The site on this bacterial protein, a transcription regulator PadR N-terminal domain-containing protein, posed a mixed chemical problem. Tyrosines, a tryptophan and prolines offered surface to bury, but they lay among lysines, arginines and glutamates, whose charges are costly to strip of water without a partner.

Target sequence: MNNDDLISSLVQELRRGTLIMVVLSQLKNEEYGYSLINKLKENGITIESNTLYPLLRRLENQGLLKSEWKTNEEKPRKYYLITKDGLKVLEKSKEHWREYSNAINKILEK

Starting minibinder, 94 residues: GKFEVSISQEGPANSPIVKEEMEKLKEYIENNDLNLEEAKKKAEEAAKRIKERAKDLLYLEIGVLQKGNKLFLAGIYVDEKGKGAEKSVRMVLQ

Nothing was measured in the lab: every structure and outcome was a computational prediction.

The binder began with its four-stranded sheet against the target. Its L65, F72, A74 and I76 covered the patch around target W69 and P76, and its Y59 lay on target Y53 and R57. Its E10, E61 and E86 formed salt bridges with the target's basic cluster of K75, R77 and K78.

## Trial 1: positions 59 and 86

With Y to R at position 59 and E to R at position 86, the starting design was predicted to remain by far the better binder. The variant could not be placed reliably. Binder Y59 had rested on a target helix, and E86 had paired with target R77. Arginines there probably met repulsion from target R57 and R77.

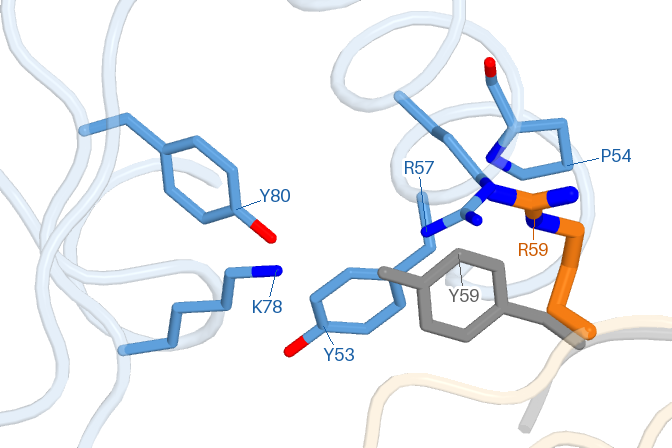
Y to R at position 59, old side chain gray and new orange, with target Y53, P54 and R57 in blue. In every panel, a dashed line is a polar contact in that particular model; the text follows the consensus of the predictions, so the two can differ.

## Trial 2: positions 72 and 81

The variant with F to L at position 72 and K to R at position 81 roughly maintained its predicted affinity and was not kept. Leucine covered target T71 and P76 as phenylalanine had, suggesting that a ring was not essential. Binder K81 had only grazed target E48 and N50, and arginine found no lasting partner.

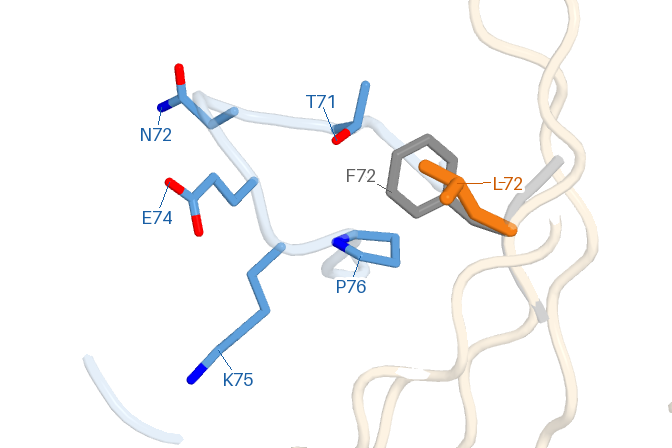
F to L at position 72, with target T71, K75 and P76.

## Trial 3: positions 30 and 63

Modelling suggested that E to L at position 30 with G to E at position 63 enhanced recognition, and this became the current lead. Glycine had scarcely reached target W69, whereas glutamate lay against it, and binder E61 gained packing and a hydrogen bond there too. Helical position 30 stayed off the interface, so covering the tryptophan seemed the likelier cause, though neither mutation was tested alone.

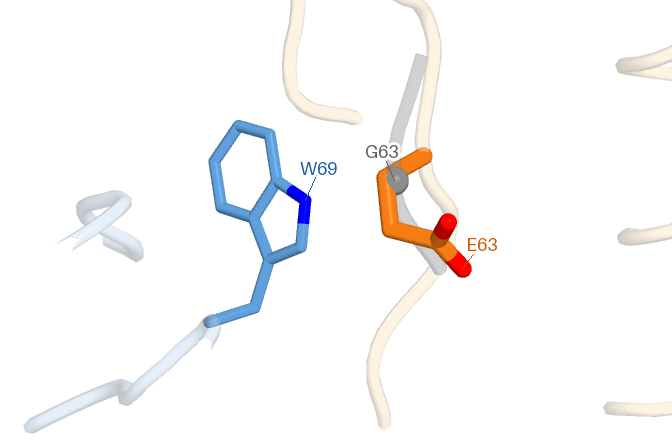
G to E at position 63, with target W69.

## Trial 4: positions 12 and 90

P to D at position 12 and R to K at position 90 likely made a poorer binder than the current lead. The loop aspartate hydrogen-bonded to target S49 and, through its backbone, to Y34, which proline had only brushed. But the binder shifted, and lysine lost the arginine's bonds to target E73 and E74. The new bonds apparently did not repay the loosening at that target loop.

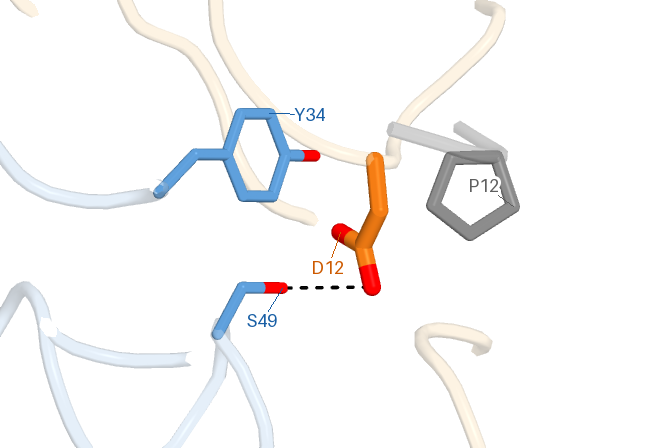
P to D at position 12, with target Y34 and S49.

## Trial 5: positions 12 and 51

Calculations indicated that P to D at position 12 with K to L at position 51 strongly disfavored complex formation. Aspartate again reached target S49 and the binder again moved, this time breaking the salt bridges from its E10 and K70 to target R77 and E73. Helical position 51 made no stable contact, so suspicion fell on the shared aspartate.

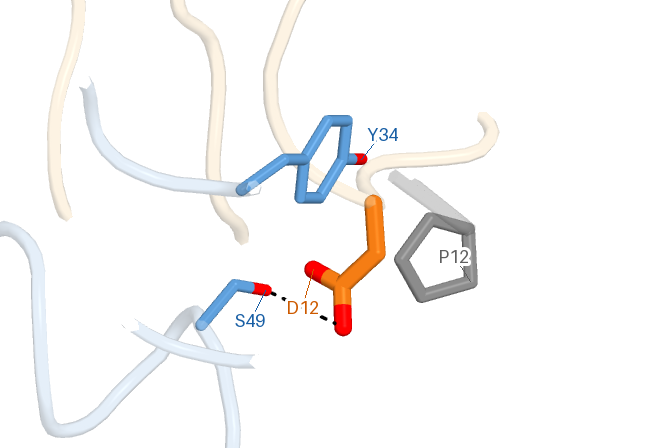
P to D at position 12, with target Y34 and S49 and the old binder superposed on the new pose.

## Trial 6: positions 12 and 63

After P to E at position 12 and E to P at position 63, predicted affinity was reduced. Binder E12 found no partner, while P63 still touched target W69. The contacts did not explain the decline, although proline lacks a backbone NH and may have strained the second strand.

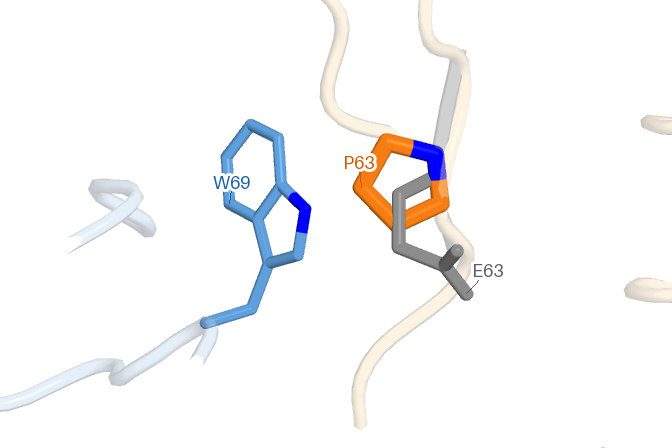
E to P at position 63, with target W69.

## Trial 7: positions 10 and 78

Against E to M at position 10 and V to E at position 78, the current lead was expected to bind far better. No dependable complex emerged. Methionine could not replace the salt bridge from binder E10 to target R77, and glutamate put a charge where binder V78 had nestled against target S49, N50 and Y53. Either could have been responsible.

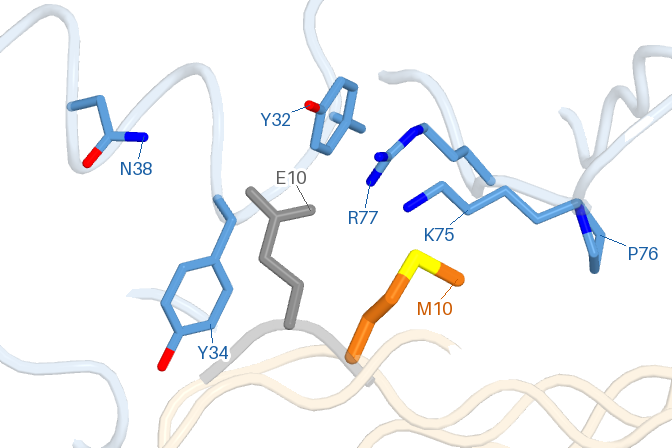
E to M at position 10, overlaid on the earlier pose, with target Y34, K75 and R77.

## Trial 8: positions 63 and 70

For the variant with E to G at position 63 and K to P at position 70, computed affinity decreased sharply, and its placement was uncertain. It lacked both the side chain covering target W69 and the lysine paired with target E73. Proline may also have distorted the binder's third strand.

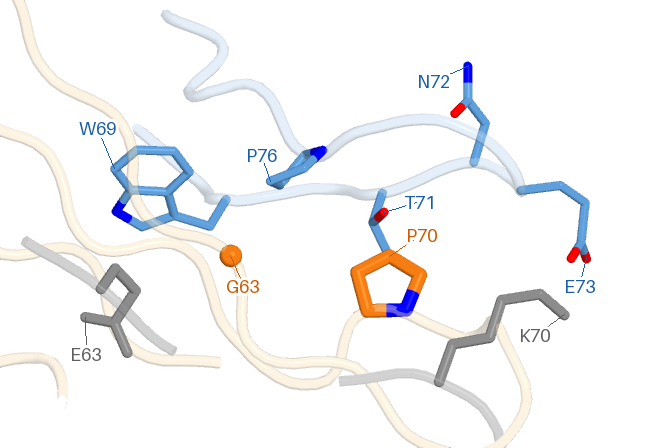
K to P at position 70 and E to G at position 63, overlaid on the earlier pose, with target W69 and E73.

## Trial 9: positions 72 and 84

The model suggested that F to Y at position 72 with G to M at position 84 greatly hindered recognition. Tyrosine held target P76 but let go of T71 and K75. Methionine leaned on target S49 and Y53, replacing glycine's backbone hydrogen bond to Y34, and binder E10 lost its salt bridge to target R77. Extra bulk at either site may have disturbed the fit.

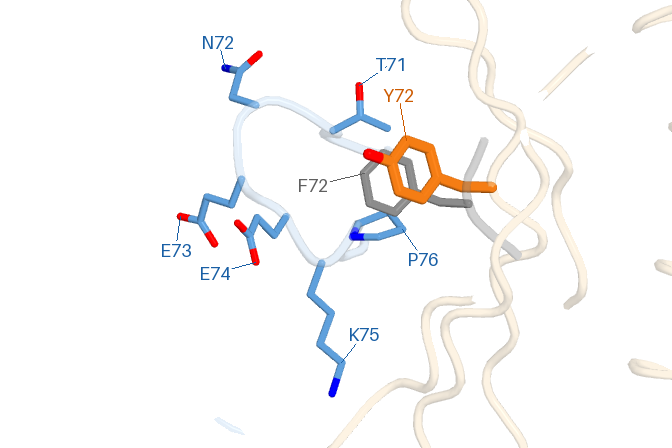
F to Y at position 72, with target T71, K75 and P76.

## Trial 10: positions 63 and 72

E to Q at position 63 and F to S at position 72 gave what was likely a poorer binder. Glutamine preserved the contact with target W69, but serine reached only P76, giving up T71 and K75. Lost hydrophobic cover was the simplest reading, though the missing charge could have contributed.

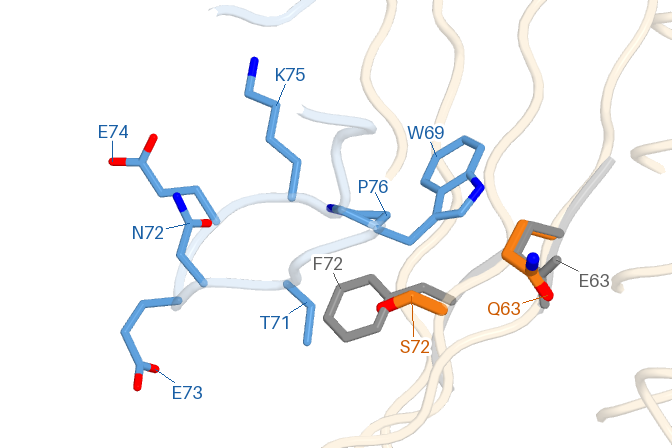
F to S at position 72 and E to Q at position 63, with target W69, T71 and P76.

## Trial 11: positions 63 and 80

In the calculations, E to P at position 63 with E to K at position 80 disfavored the complex. Proline still met target W69, and the binder's loop gained a backbone hydrogen bond from K80 to target N50. A second decline with this proline strengthened the suspicion that it suited the strand poorly.

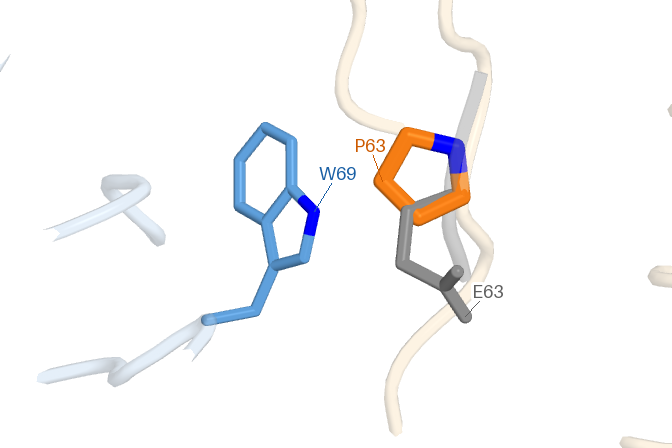
E to P at position 63, with target W69.

## Trial 12: positions 66 and 90

Predicted affinity after Q to E at position 66 and R to K at position 90 improved, making this the current lead. The contacts offered little explanation. Position 66 engaged nothing on the target, and lysine kept the hydrogen bond to the target's E73 backbone while losing the salt bridge to E74. Binder Y59 gained contact with target P54, but binder E61 left target W69.

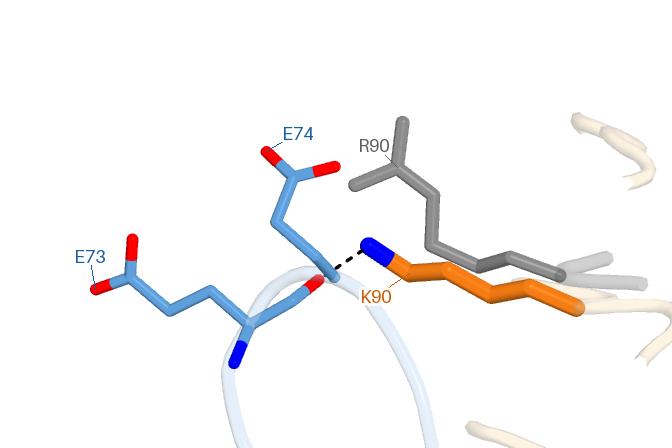
R to K at position 90, with target E73 and E74.

## Trial 13: positions 59 and 72

Set against Y to M at position 59 and F to M at position 72, the current lead was predicted to be much the better binder. Binder M59 retained target Y53 and R57 but lost P54; binder M72 retained target T71 and P76 but lost K75. Flexible chains probably covered these surfaces less well than flat rings.

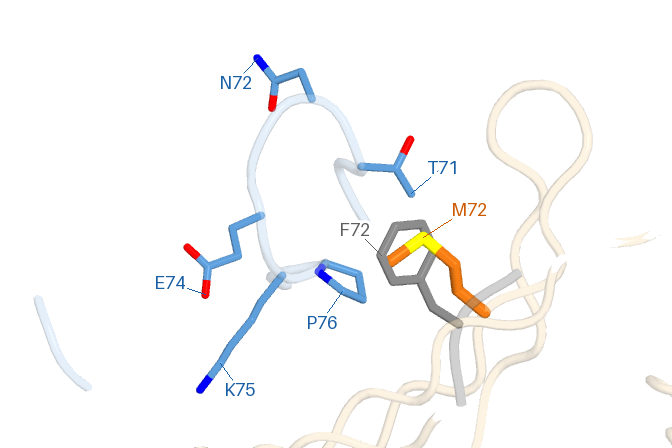
F to M at position 72, with target T71, K75 and P76.

## Trial 14: positions 8 and 90

The variant with S to D at position 8 and K to R at position 90 had about the same computed affinity and was set aside. Aspartate turned a glancing contact with target K75 into a salt bridge, while arginine traded the hydrogen bond to target E73 for packing against E74. The effects may have cancelled, or both been small.

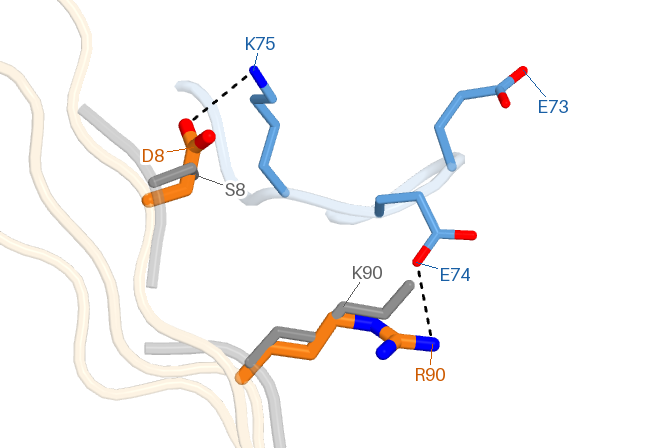
K to R at position 90 and S to D at position 8, with target E73, E74 and K75.

## Trial 15: positions 59 and 82

Modelling suggested that Y to M at position 59 with G to S at position 82 severely hindered recognition. Methionine again missed target P54. Serine made backbone hydrogen bonds with target N50, but the binder shifted, breaking the links from its E10 to target R77 and its G84 to target Y34. Two large declines now implicated the missing tyrosine, without isolating it.

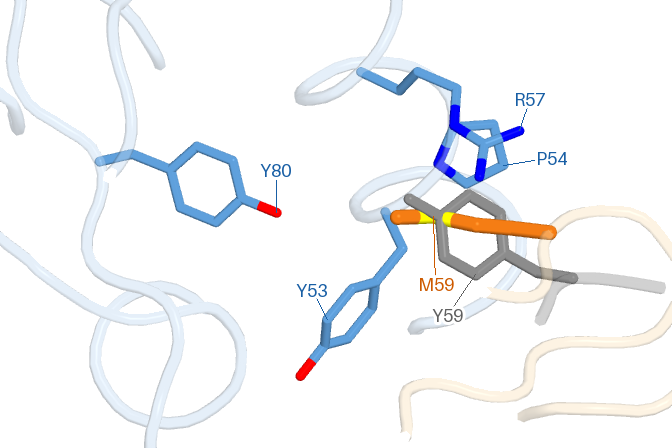
Y to M at position 59, with target Y53, P54 and R57.

## Trial 16: positions 65 and 72

L to F at position 65 and F to Y at position 72 likely produced a far poorer binder. Phenylalanine met target W69, T71 and P76 as leucine had, while tyrosine lost K75. Binder A74 also parted from target P76, and binder L60 lost its backbone bond to target R57. The larger side chains may have propped the sheet away.

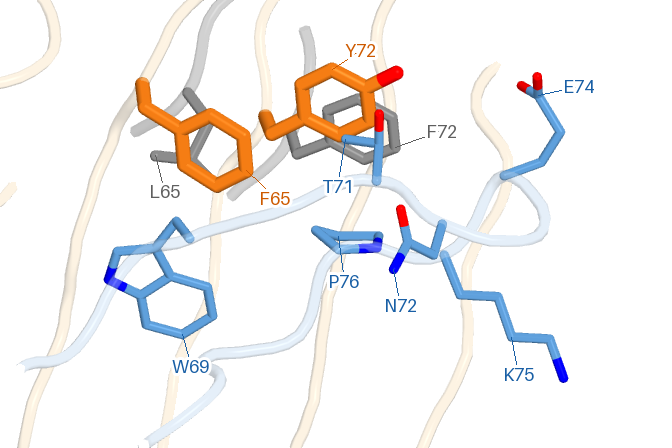
F to Y at position 72 and L to F at position 65, with target W69, T71 and P76.

## Trial 17: positions 12 and 84

Calculations indicated that P to F at position 12 with G to S at position 84 was roughly neutral toward complex formation, so the current lead stood. Phenylalanine made no lasting contact. Serine kept the backbone bond to target Y34 and added hydrogen bonds to Y34 and S49, but binder E86 lost its own to target G33, Y34 and Y53, perhaps an even exchange.

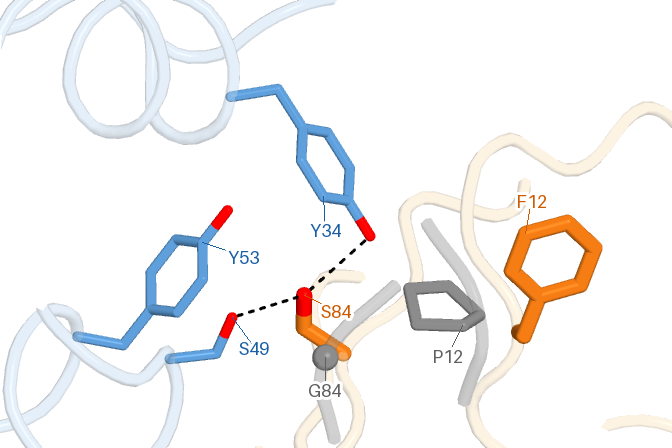
G to S at position 84 and P to F at position 12, with target Y34, S49 and Y53.

## Trial 18: positions 51 and 56

After K to L at position 51 and D to E at position 56, predicted affinity was essentially unchanged, and neither was kept. These helix and loop positions did not engage the target before or after. Tolerance of binder L51 here pointed further toward the aspartate in trial 5.

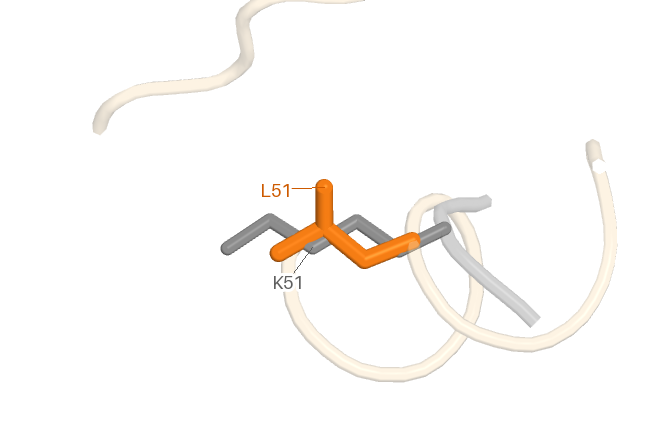
K to L at position 51, with no target residue close enough to draw.

## Trial 19: positions 10 and 59

With E to N at position 10 and Y to A at position 59, the current lead was expected to remain far ahead. The variant found no convincing orientation. Neutral asparagine could not form a salt bridge with target R77, and alanine removed the ring spanning target Y53, P54 and R57, probably weakening two anchors at once.

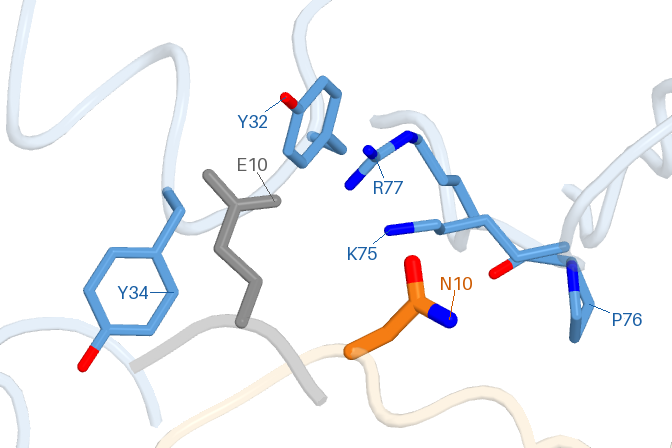
E to N at position 10, overlaid on the earlier pose, with target Y32, Y34 and R77.

## What this target wants

The best design came from trial 12 and was predicted to bind far better than the start. It carried E to L at position 30, G to E at position 63, Q to E at position 66 and R to K at position 90.

Final sequence: GKFEVSISQEGPANSPIVKEEMEKLKEYILNNDLNLEEAKKKAEEAAKRIKERAKDLLYLEIEVLEKGNKLFLAGIYVDEKGKGAEKSVKMVLQ

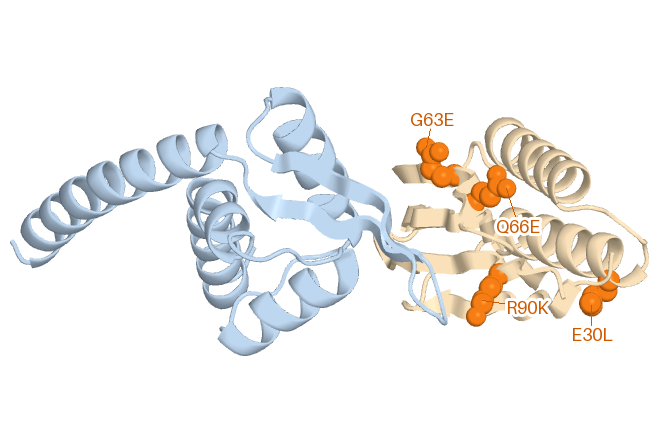
The final complex, target pale blue and binder pale orange, with side chains that differ from the start as orange spheres.

Because mutations came in pairs, individual preferences remained inferences. The predictions favored a sheet with a hydrophobic middle, binder L65, F72, A74 and I76, over target W69 and P76. Position 72 suited phenylalanine or, on the starting design, leucine. Along the target's helix they favored binder Y59 across target Y53, P54 and R57, and a compact, uncharged binder V78 beside target S49 and N50.

Around this they favored binder glutamates: E10 paired with target R77, E61 with target K78, E63 against target W69, and E86 hydrogen-bonded around target Y34 and Y53. Binder position 84 did best small, as glycine or serine, and position 90 accepted lysine or arginine.

The predictions argued against proline in the binder's strands, aspartate at 12, arginines facing the target's arginines, extra bulk at 65 or 84, and tyrosine, serine or methionine at 72. Every variant that gave up binder E10 or Y59 was predicted to bind far worse, and new hydrogen bonds never rescued a design whose pose had shifted.